# Swaps in a minibinder against a bacterial reverse transcriptase domain-containing protein

The target is a bacterial reverse transcriptase domain-containing protein.

Target sequence: MQEVGVPQGSPLSPLYSNIYLNVIDQVWHKRGYPEKLGATLHRYCDDAILVCKKSAEPVLEAFAFLAERIGLTLNREKTRITKLSDGFDFIGFNFVKRKSPKSGKKVIYTFPAKHAQKAIRNSLKFLTSRRAPVSPKEYVELVKPVVMGWVNYFRHANASDAFRGLQRFINIRFRRYLIRRSRGRGFGWKKFPNGKLYAMGIVYIGSGMIEYPTKLAHD

Starting binder: MDEELLEKYRKEGKKIFKAYDDLKAKGFEDDEASDEFEKAYSDFFDKVYEDFGLEDDDLEDAIDDGDDPDEALMELIRKVLDGEFAQ

Folding the sequences together gives this model.
């Protein structure tokens, strides 16, 4: 039977998709396509990229041919050929080749993608907008695991700017929460400077090394 | 608002906006320099908030709607100093 598809997004689809795509991985290597086409296949669930040394068109046709033979159809509307210098998103990362300000050499950067950065902000907004009344201790405990998971996922990326932006977002929202709770006015920078927020237990990201305030945790 | 005071705030705002643009162009990888910028930015925000009568929801609306919290806050302040922000 050559017409079996794998529906995406269902609880069973990731298992079936992995089985079919492992076959593509094996055939890709057995046919010597990395050597013949100068192309390496990278796959995560039903997402894939082909990194090409040369022209991408023959590589795409070879991949489409292999996918068709196992009953999968390439979604041409979601398939793009992109120069690495223009950048692309894959599994929440933005990959781009550009000049390093330090060395002057062209290197591949892996930034957290813009949509991934927006997603964590939206998650934090939902977590902290519908939970009234919530104590400051409960607030920081709600936020911490979500932030830790996100930071851990991107810990090896070029994420310094993204982590700093996320830290500012977290601190501003927590500061506003504390001000509202105390019936105060303003941004609250004088009443709740960043150091005080951290002492109250809000997660501190830094360079991606999250430290837990053990004194606050032992109350 | 006294025009002399408003112009003082506009001059200080231009310095903050330029410092932010310069730091963004270099990247935010120097934690100490970024922390000093955030302190100066925070102090300036508190002055603007107090003197221009911003409301609690103005900040939250700007941050929630923006893609980048820093850009959103800078734009809010720019609009306030230019007189373009409505209550």
């Amino acid at each position: 039977m050559q017409e079996v598809g794998v529906p995406q997004g269902s609880p069973l689809s990731p298992l079936y998709s992995n089985i079919y795509l492992n076959v593509i991985d094996q055939v890709w290597h057995k046919r010597g396509y990395p050597e013949k086409l100068g192309a390496t296949l990278h796959r995560y669930c039903d997402d894939a990229i082909l990194v090409c040394k040369k022209s991408a068109e023959p590589v795409l046709e070879a991949f489409a041919f292999l996918a068709e033979r196992i009953g999968l159809t390439l979604n041409r509307e979601k398939t793009r050929i992109t120069k690495l210098s223009d950048g692309f998103d894959f599994i929440g990362f933005n990959f781009v080749k550009r000049k390093s300000p330090k060395s002057g050499k062209k290197v591949i950067y892996t930034f957290p993608a813009k949509h991934a950065q927006k997603a964590i902000r939206n998650s934090l907004k939902f977590l902290t907008s519908r939970r009234a009344p919530v104590s400051p201790k409960e607030y920081v405990e709600l936020v911490k695991p979500v932030v830790m998971g996100w930071v851990n996922y991107f810990r090896h990326a070029n994420a310094s700017d993204a982590f700093r932006g996320l830290q500012r977002f977290i601190n501003i929202r927590f500061r506003r929460y504390l001000i509202r709770r105390s019936r105060g006015r303003g941004f609250g920078w004088k009443k709740f400077p960043n150091g005080k927020l951290y002492a109250m237990g809000i997660v501190y990201i830094g360079s991606g090394m999250i430290e837990y305030p053990t004194k606050l945790a032992h109350d | 608002m006294d025009e002399e005071l408003l112009e003082k705030y506009r001059k200080e705002g231009k310095k903050i906006f330029k410092a932010y643009d310069d730091l963004k162009a270099k990247g935010f990888e120097d934690d100490e320099a970024s922390d000093e910028f955030e302190k100066a930015y925070s102090d300036f925000f508190d002055k603007v908030y107090e003197d221009f009568g911003l409301e609690d929801d103005d900040l939250e609306d700007a941050i929630d709607d923006g893609d980048d919290p820093d850009e959103a806050l800078m734009e809010l302040i720019r609009k306030v100093l230019d007189g373009e922000f409505a209550q």

All structures and effects described here come from a computational model and, though plausible, have not been checked by experiment.

## 1. F28L

F28L is predicted to leave binding about the same. In a binder loop, F28 rests against target R164 and hydrogen-bonds to it through the backbone. Leucine keeps the hydrogen bond but loses the packing, so the ring appears to add little. The starting design remains the baseline.

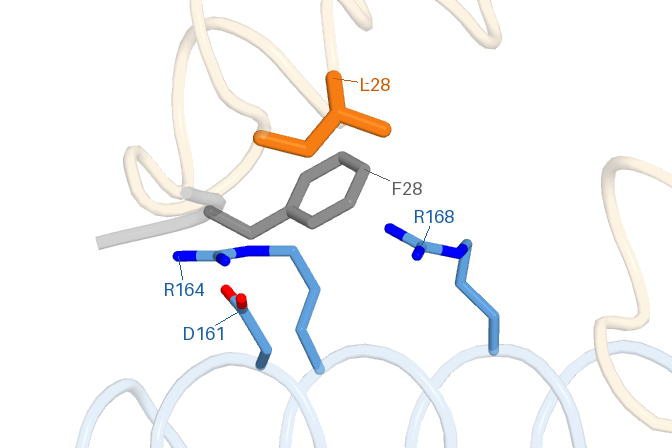
F28L near target D161, R164 and R168, with the old side chain gray, the new one orange and target residues blue. The close-ups each come from a single predicted structure, whose polar contacts are dashed; the discussion ignores those that don't recur across predictions.

## 2. E60D

E60D is predicted to strengthen binding greatly. On binder helix 3, E60 forms salt bridges with target R176 and R180. Aspartate, one methylene shorter, keeps these and also pairs with target R130. Nearby, binder D61 gains a salt bridge to R130, and binder D56 hydrogen-bonds to the backbone of target G186. The charge is unchanged, so the benefit probably comes from a better fit among the arginines. This mutant becomes the baseline.

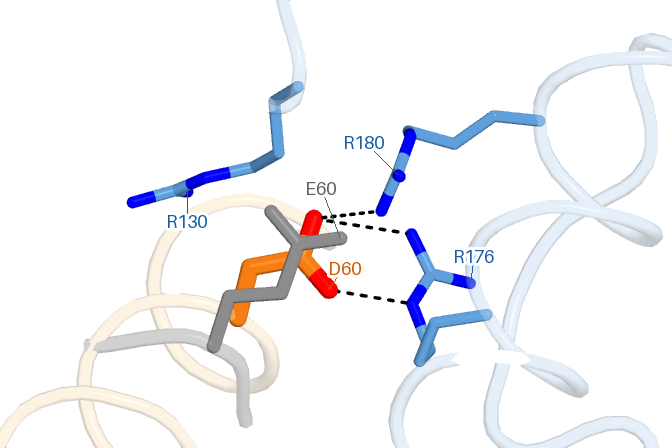
E60D with target R130, R176 and R180.

## 3. D60N+I63M

The model predicts that D60N+I63M weakens binding severely, and it cannot place the mutant reliably on the target. In the baseline, binder D60 pairs with the arginine cluster, while I63, a turn along helix 3, lies against target I172, R173 and R176. Asparagine keeps aspartate's shape without its charge, a likely cause, although the longer methionine may contribute. Neither swap is kept.

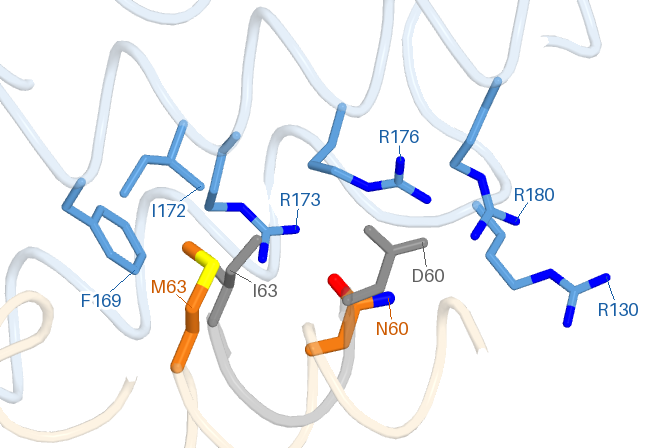
D60N+I63M with target R130, F169, I172, R173, R176 and R180.

## 4. S42D+D57E

Together, S42D+D57E are predicted to weaken binding. On binder helix 2, D42 keeps serine's contact with target W189 and adds a salt bridge to target R168. On helix 3, E57 loses aspartate's faint contact with target R130. Binder E38 also loses its hydrogen bond to target N194, and binder I63 its contact with target R173. These losses may outweigh the new salt bridge, but neither swap can be blamed individually. The baseline stays.

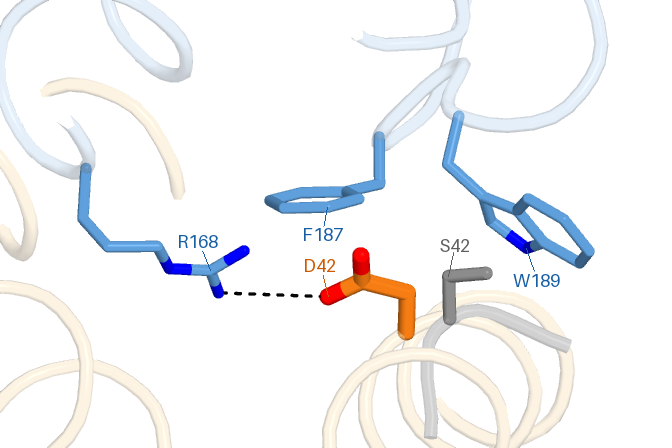
S42D with target R168, F187 and W189.

## 5. F28Y+D31E

F28Y+D31E makes little difference to predicted binding. Binder Y28 lies against target R164, as phenylalanine does, and adds backbone hydrogen bonds with target D161 and R164. On binder helix 2, D31 has no lasting contact in the baseline, whereas the longer E31 reaches R164 and hydrogen-bonds to target Y204. Exposed polar contacts compete with water, which may explain the lack of benefit. The pair is not carried forward.

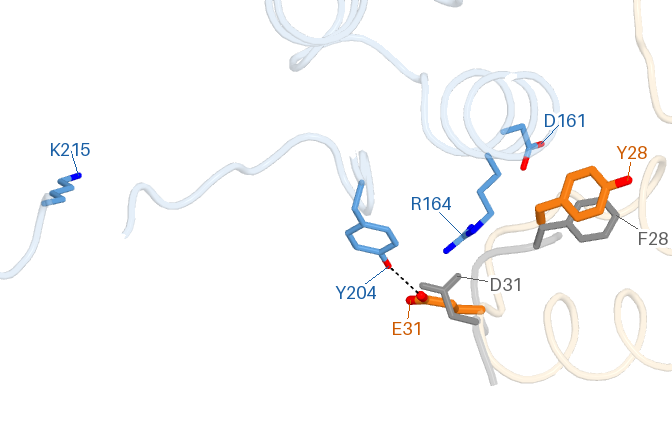
F28Y+D31E with target D161, R164, Y204 and K215.

## 6. S34D

With S34D, predicted binding is essentially unchanged. Serine at this helix 2 position makes no consistent contact with the target in the baseline, while aspartate forms a salt bridge with target R168. That arginine already has acidic partners in the starting design, so another may offer little. The baseline keeps S34.

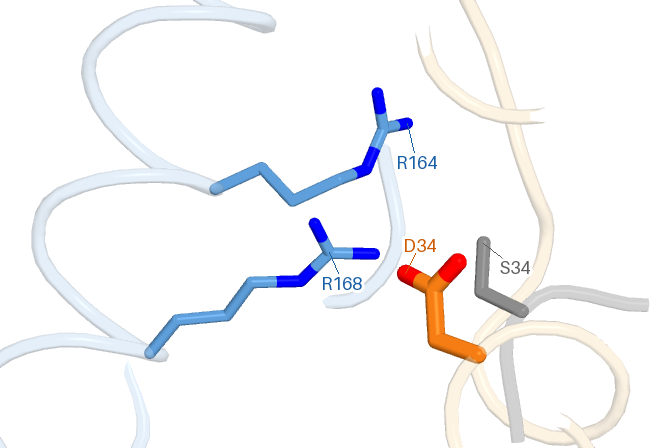
S34D with target R164 and R168.

## 7. Y49V

Y49V is predicted neither to strengthen nor to weaken binding appreciably. On binder helix 2, Y49 covers target loop residues R185, G186 and F187, hydrogen-bonding to R185 and the G186 backbone. The smaller valine only grazes them. Binder D57 gains a salt bridge to target R130, which might compensate, but the contacts do not clearly explain why the loss costs so little. The baseline is unchanged.

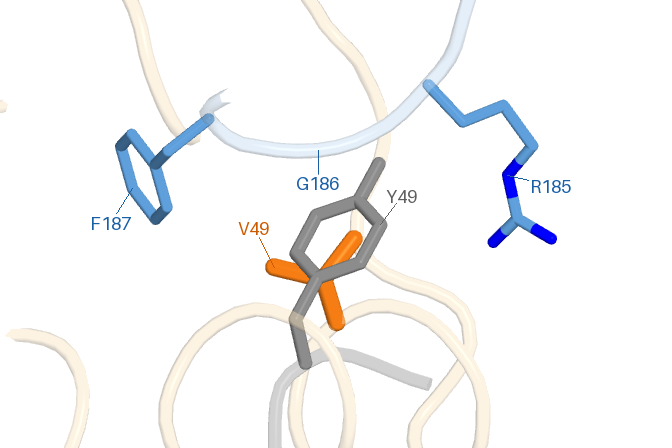
Y49V with target R185, G186 and F187.

## 8. Y41Q+I63V

Y41Q+I63V is predicted to strengthen binding. On binder helix 2, Y41 only brushes target W189, whereas glutamine hydrogen-bonds to target R168. On helix 3, I63 contacts target I172, R173 and R176, while the smaller valine settles against target F169 and I172. A polar group thus meets an arginine and a nonpolar one meets a hydrophobic patch. Either could account for the gain, and both enter the baseline.

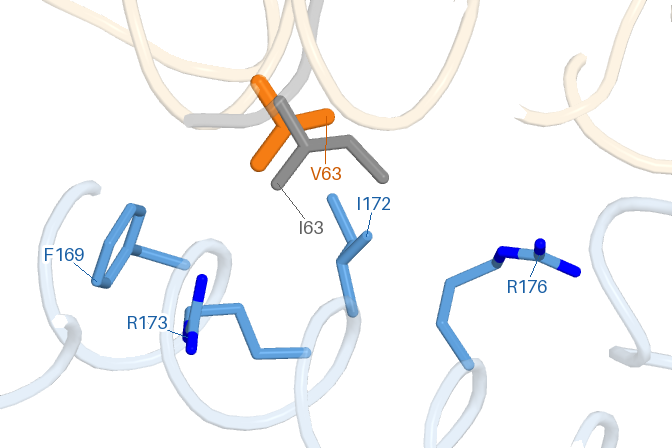
I63V with target F169, I172, R173 and R176.

## 9. D35E+Y49V+L81M

The model expects D35E+Y49V+L81M to strengthen binding. On binder helix 2, E35 retains aspartate's contact with target W189 but loses its hydrogen bond to target N194. V49 trades tyrosine's contact with target G186 for packing and a backbone hydrogen bond with target R185. Binder position 81, on helix 4, stays clear of the target with either residue.

Meanwhile, binder D46 moves against target G186 and F187 and hydrogen-bonds to the backbone of target G188. Removing the tyrosine may let this loop sit closer, but Y49V alone was neutral on an earlier baseline, so the credit belongs to the combination. All three swaps join the baseline.

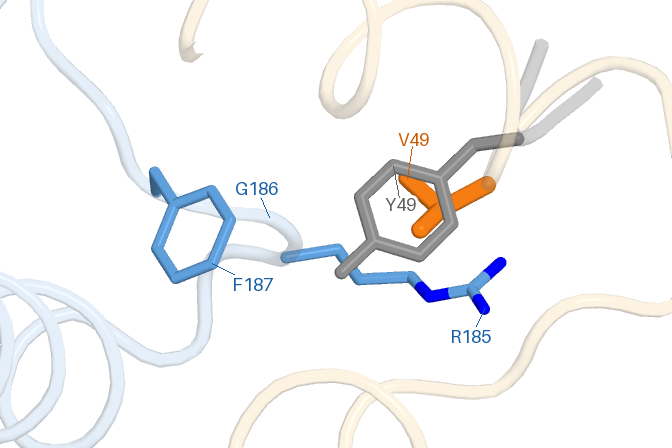
Y49V with target R185, G186 and F187.

## 10. D46Y+D68L+P69I

D46Y+D68L+P69I is predicted to weaken binding drastically, leaving no dependable bound arrangement. In the baseline, D46 on binder helix 2 hydrogen-bonds to the backbone of target F187 and G188. Binder loop residue D68 pairs with target R164, and P69 on helix 4 rests against target R168 and F169. The swaps remove acidic groups and a proline's rigidity all at once, so the cause cannot be isolated. All are discarded.

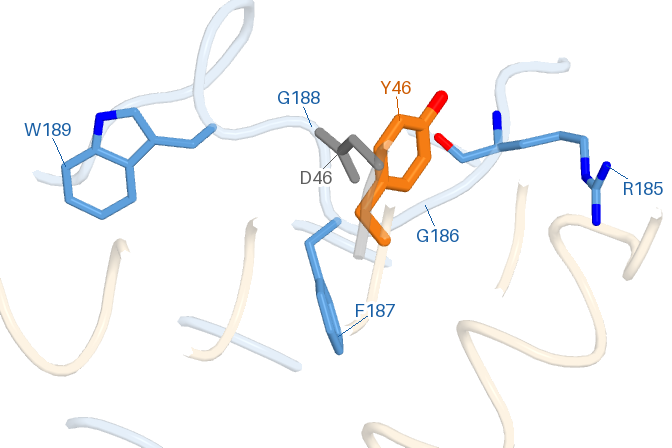
D46Y, with the mutant overlaid on the baseline's pose, beside target R185, G186, F187, G188 and W189.

## 11. D60W

D60W is predicted to weaken binding sharply. Tryptophan lies against target I172, R176 and F187, but cannot replace aspartate's salt bridges to target R176 and R180. The binder shifts, and its helix 2 loses polar contacts with target R168, R185 and G188. Binder D57 and D64 now pair with R176, apparently without making up the loss. Both the missing charge and the added bulk probably matter. The baseline retains D60.

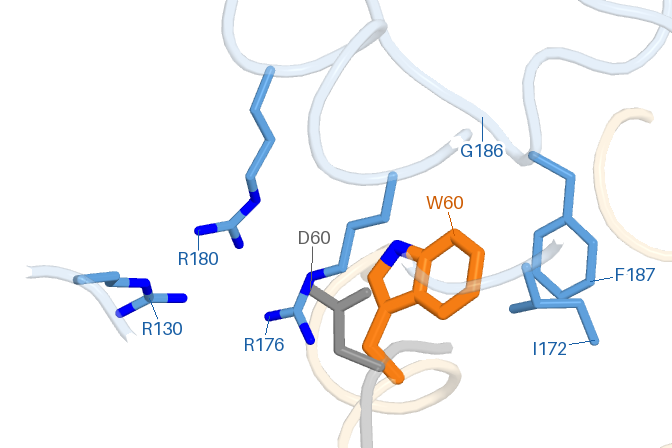
D60W with target R130, I172, R176, R180, G186 and F187.

## 12. E36A+V63I+G66S

Predicted binding holds about level with E36A+V63I+G66S. Binder position 36, on helix 2, does not engage the target before or after, and loop residue S66 loses glycine's slight contact with target R121. Binder I63 keeps valine's contacts with target F169, I172 and F187 and adds target R173. The patch seems to accept either branched residue, which cautions against crediting I63V alone in mutant 8. The baseline stays.

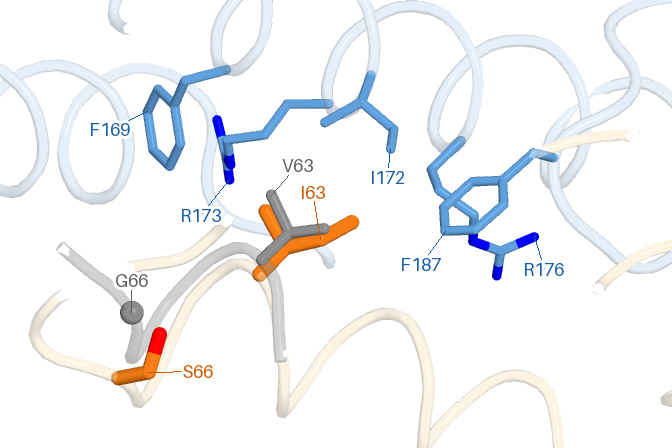
V63I+G66S with target F169, I172, R173, R176 and F187.

## 13. F45L

F45L has no clear effect on predicted binding. On binder helix 2, both phenylalanine and leucine sit against target F187, suggesting that this contact needs nonpolar surface more than an aromatic ring. The baseline keeps F45.

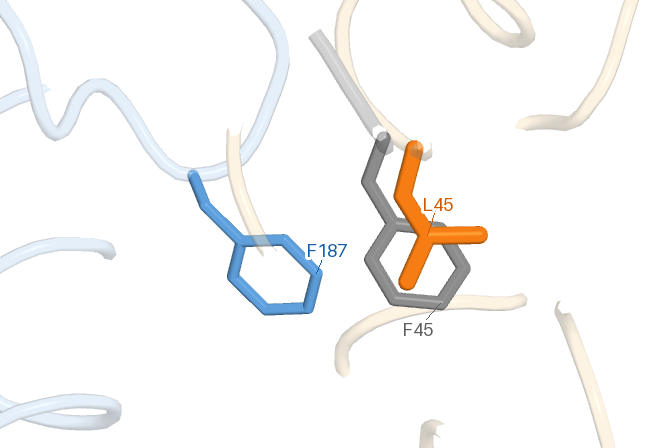
F45L with target F187.

## 14. D46Y+E50P

For D46Y+E50P, the prediction is much weaker binding. Binder Y46 gives up aspartate's hydrogen bonds to the target loop backbone and only skims target R185. Binder position 50 grazes R185 either way, but proline lacks a backbone NH and could distort helix 2. Binder V49, D56 and L59 also lose packing against the loop. D46Y is shared with mutant 10, making it a suspect, though it is never tested alone. Neither swap is kept.

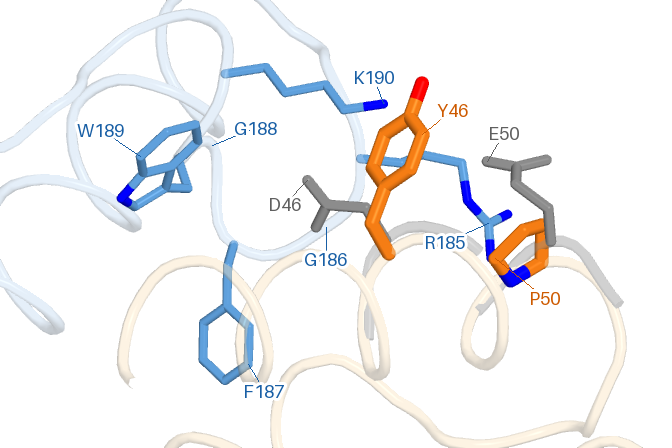
D46Y+E50P with target R185, G186, F187, G188, W189 and K190.

## 15. D60V

D60V is predicted to weaken binding by a wide margin. Valine touches target R176 but cannot form aspartate's salt bridges, and binder D61 loses its pairing with target R130. Because valine is small, bulk is an unlikely explanation, which points to the lost negative charge. The baseline keeps D60.

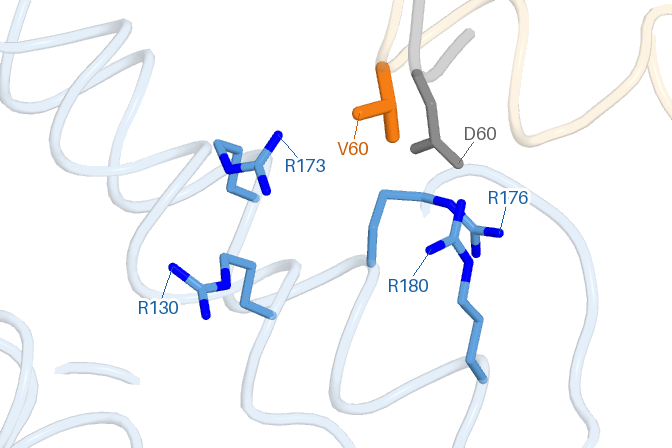
D60V with target R130, R173, R176 and R180.

## The best design

Mutant 9 is the best overall, carrying D35E+Y41Q+Y49V+E60D+I63V+L81M. It is predicted to bind far more strongly than the starting design, and the model is confident in its interface.

Final binder: MDEELLEKYRKEGKKIFKAYDDLKAKGFEDDEASEEFEKAQSDFFDKVVEDFGLEDDDLDDAVDDGDDPDEALMELIRKVMDGEFAQ

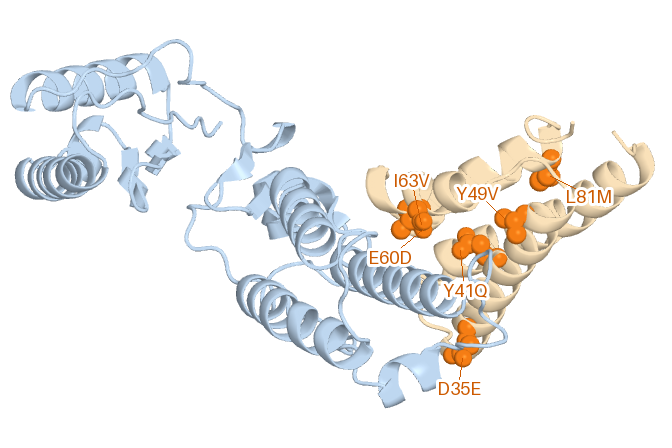
The final complex, with the target pale blue, the binder pale orange and side chains that differ from the start as orange spheres.

## What this target wants

The predictions favor an acidic binder face that complements the target's arginines. The clearest preference is a short acid at binder position 60, beside target R130, R176 and R180. Glutamate does much less well, and every mutant with an uncharged residue there fares far worse than its baseline. Binder D61 and D64 add salt bridges nearby, while E38, D68 and D70 serve the target's R164 and R168 site, helped by polar Q41.

The target's F169, I172 and F187 suit nonpolar partners, with valine or isoleucine at binder position 63 and phenylalanine or leucine at 45. Along the target loop from R185 to G188, the best design uses D46 to hydrogen-bond to the backbone and a small residue at 49, though neither is shown to help on its own.

The predictions argue against removing the charge at binder position 60 and, less certainly, against tyrosine at 46 or proline at 50. Extra acids near target R168 bring no predicted gain in the mutants tried, so the placement of a charge appears to matter more than simply adding one.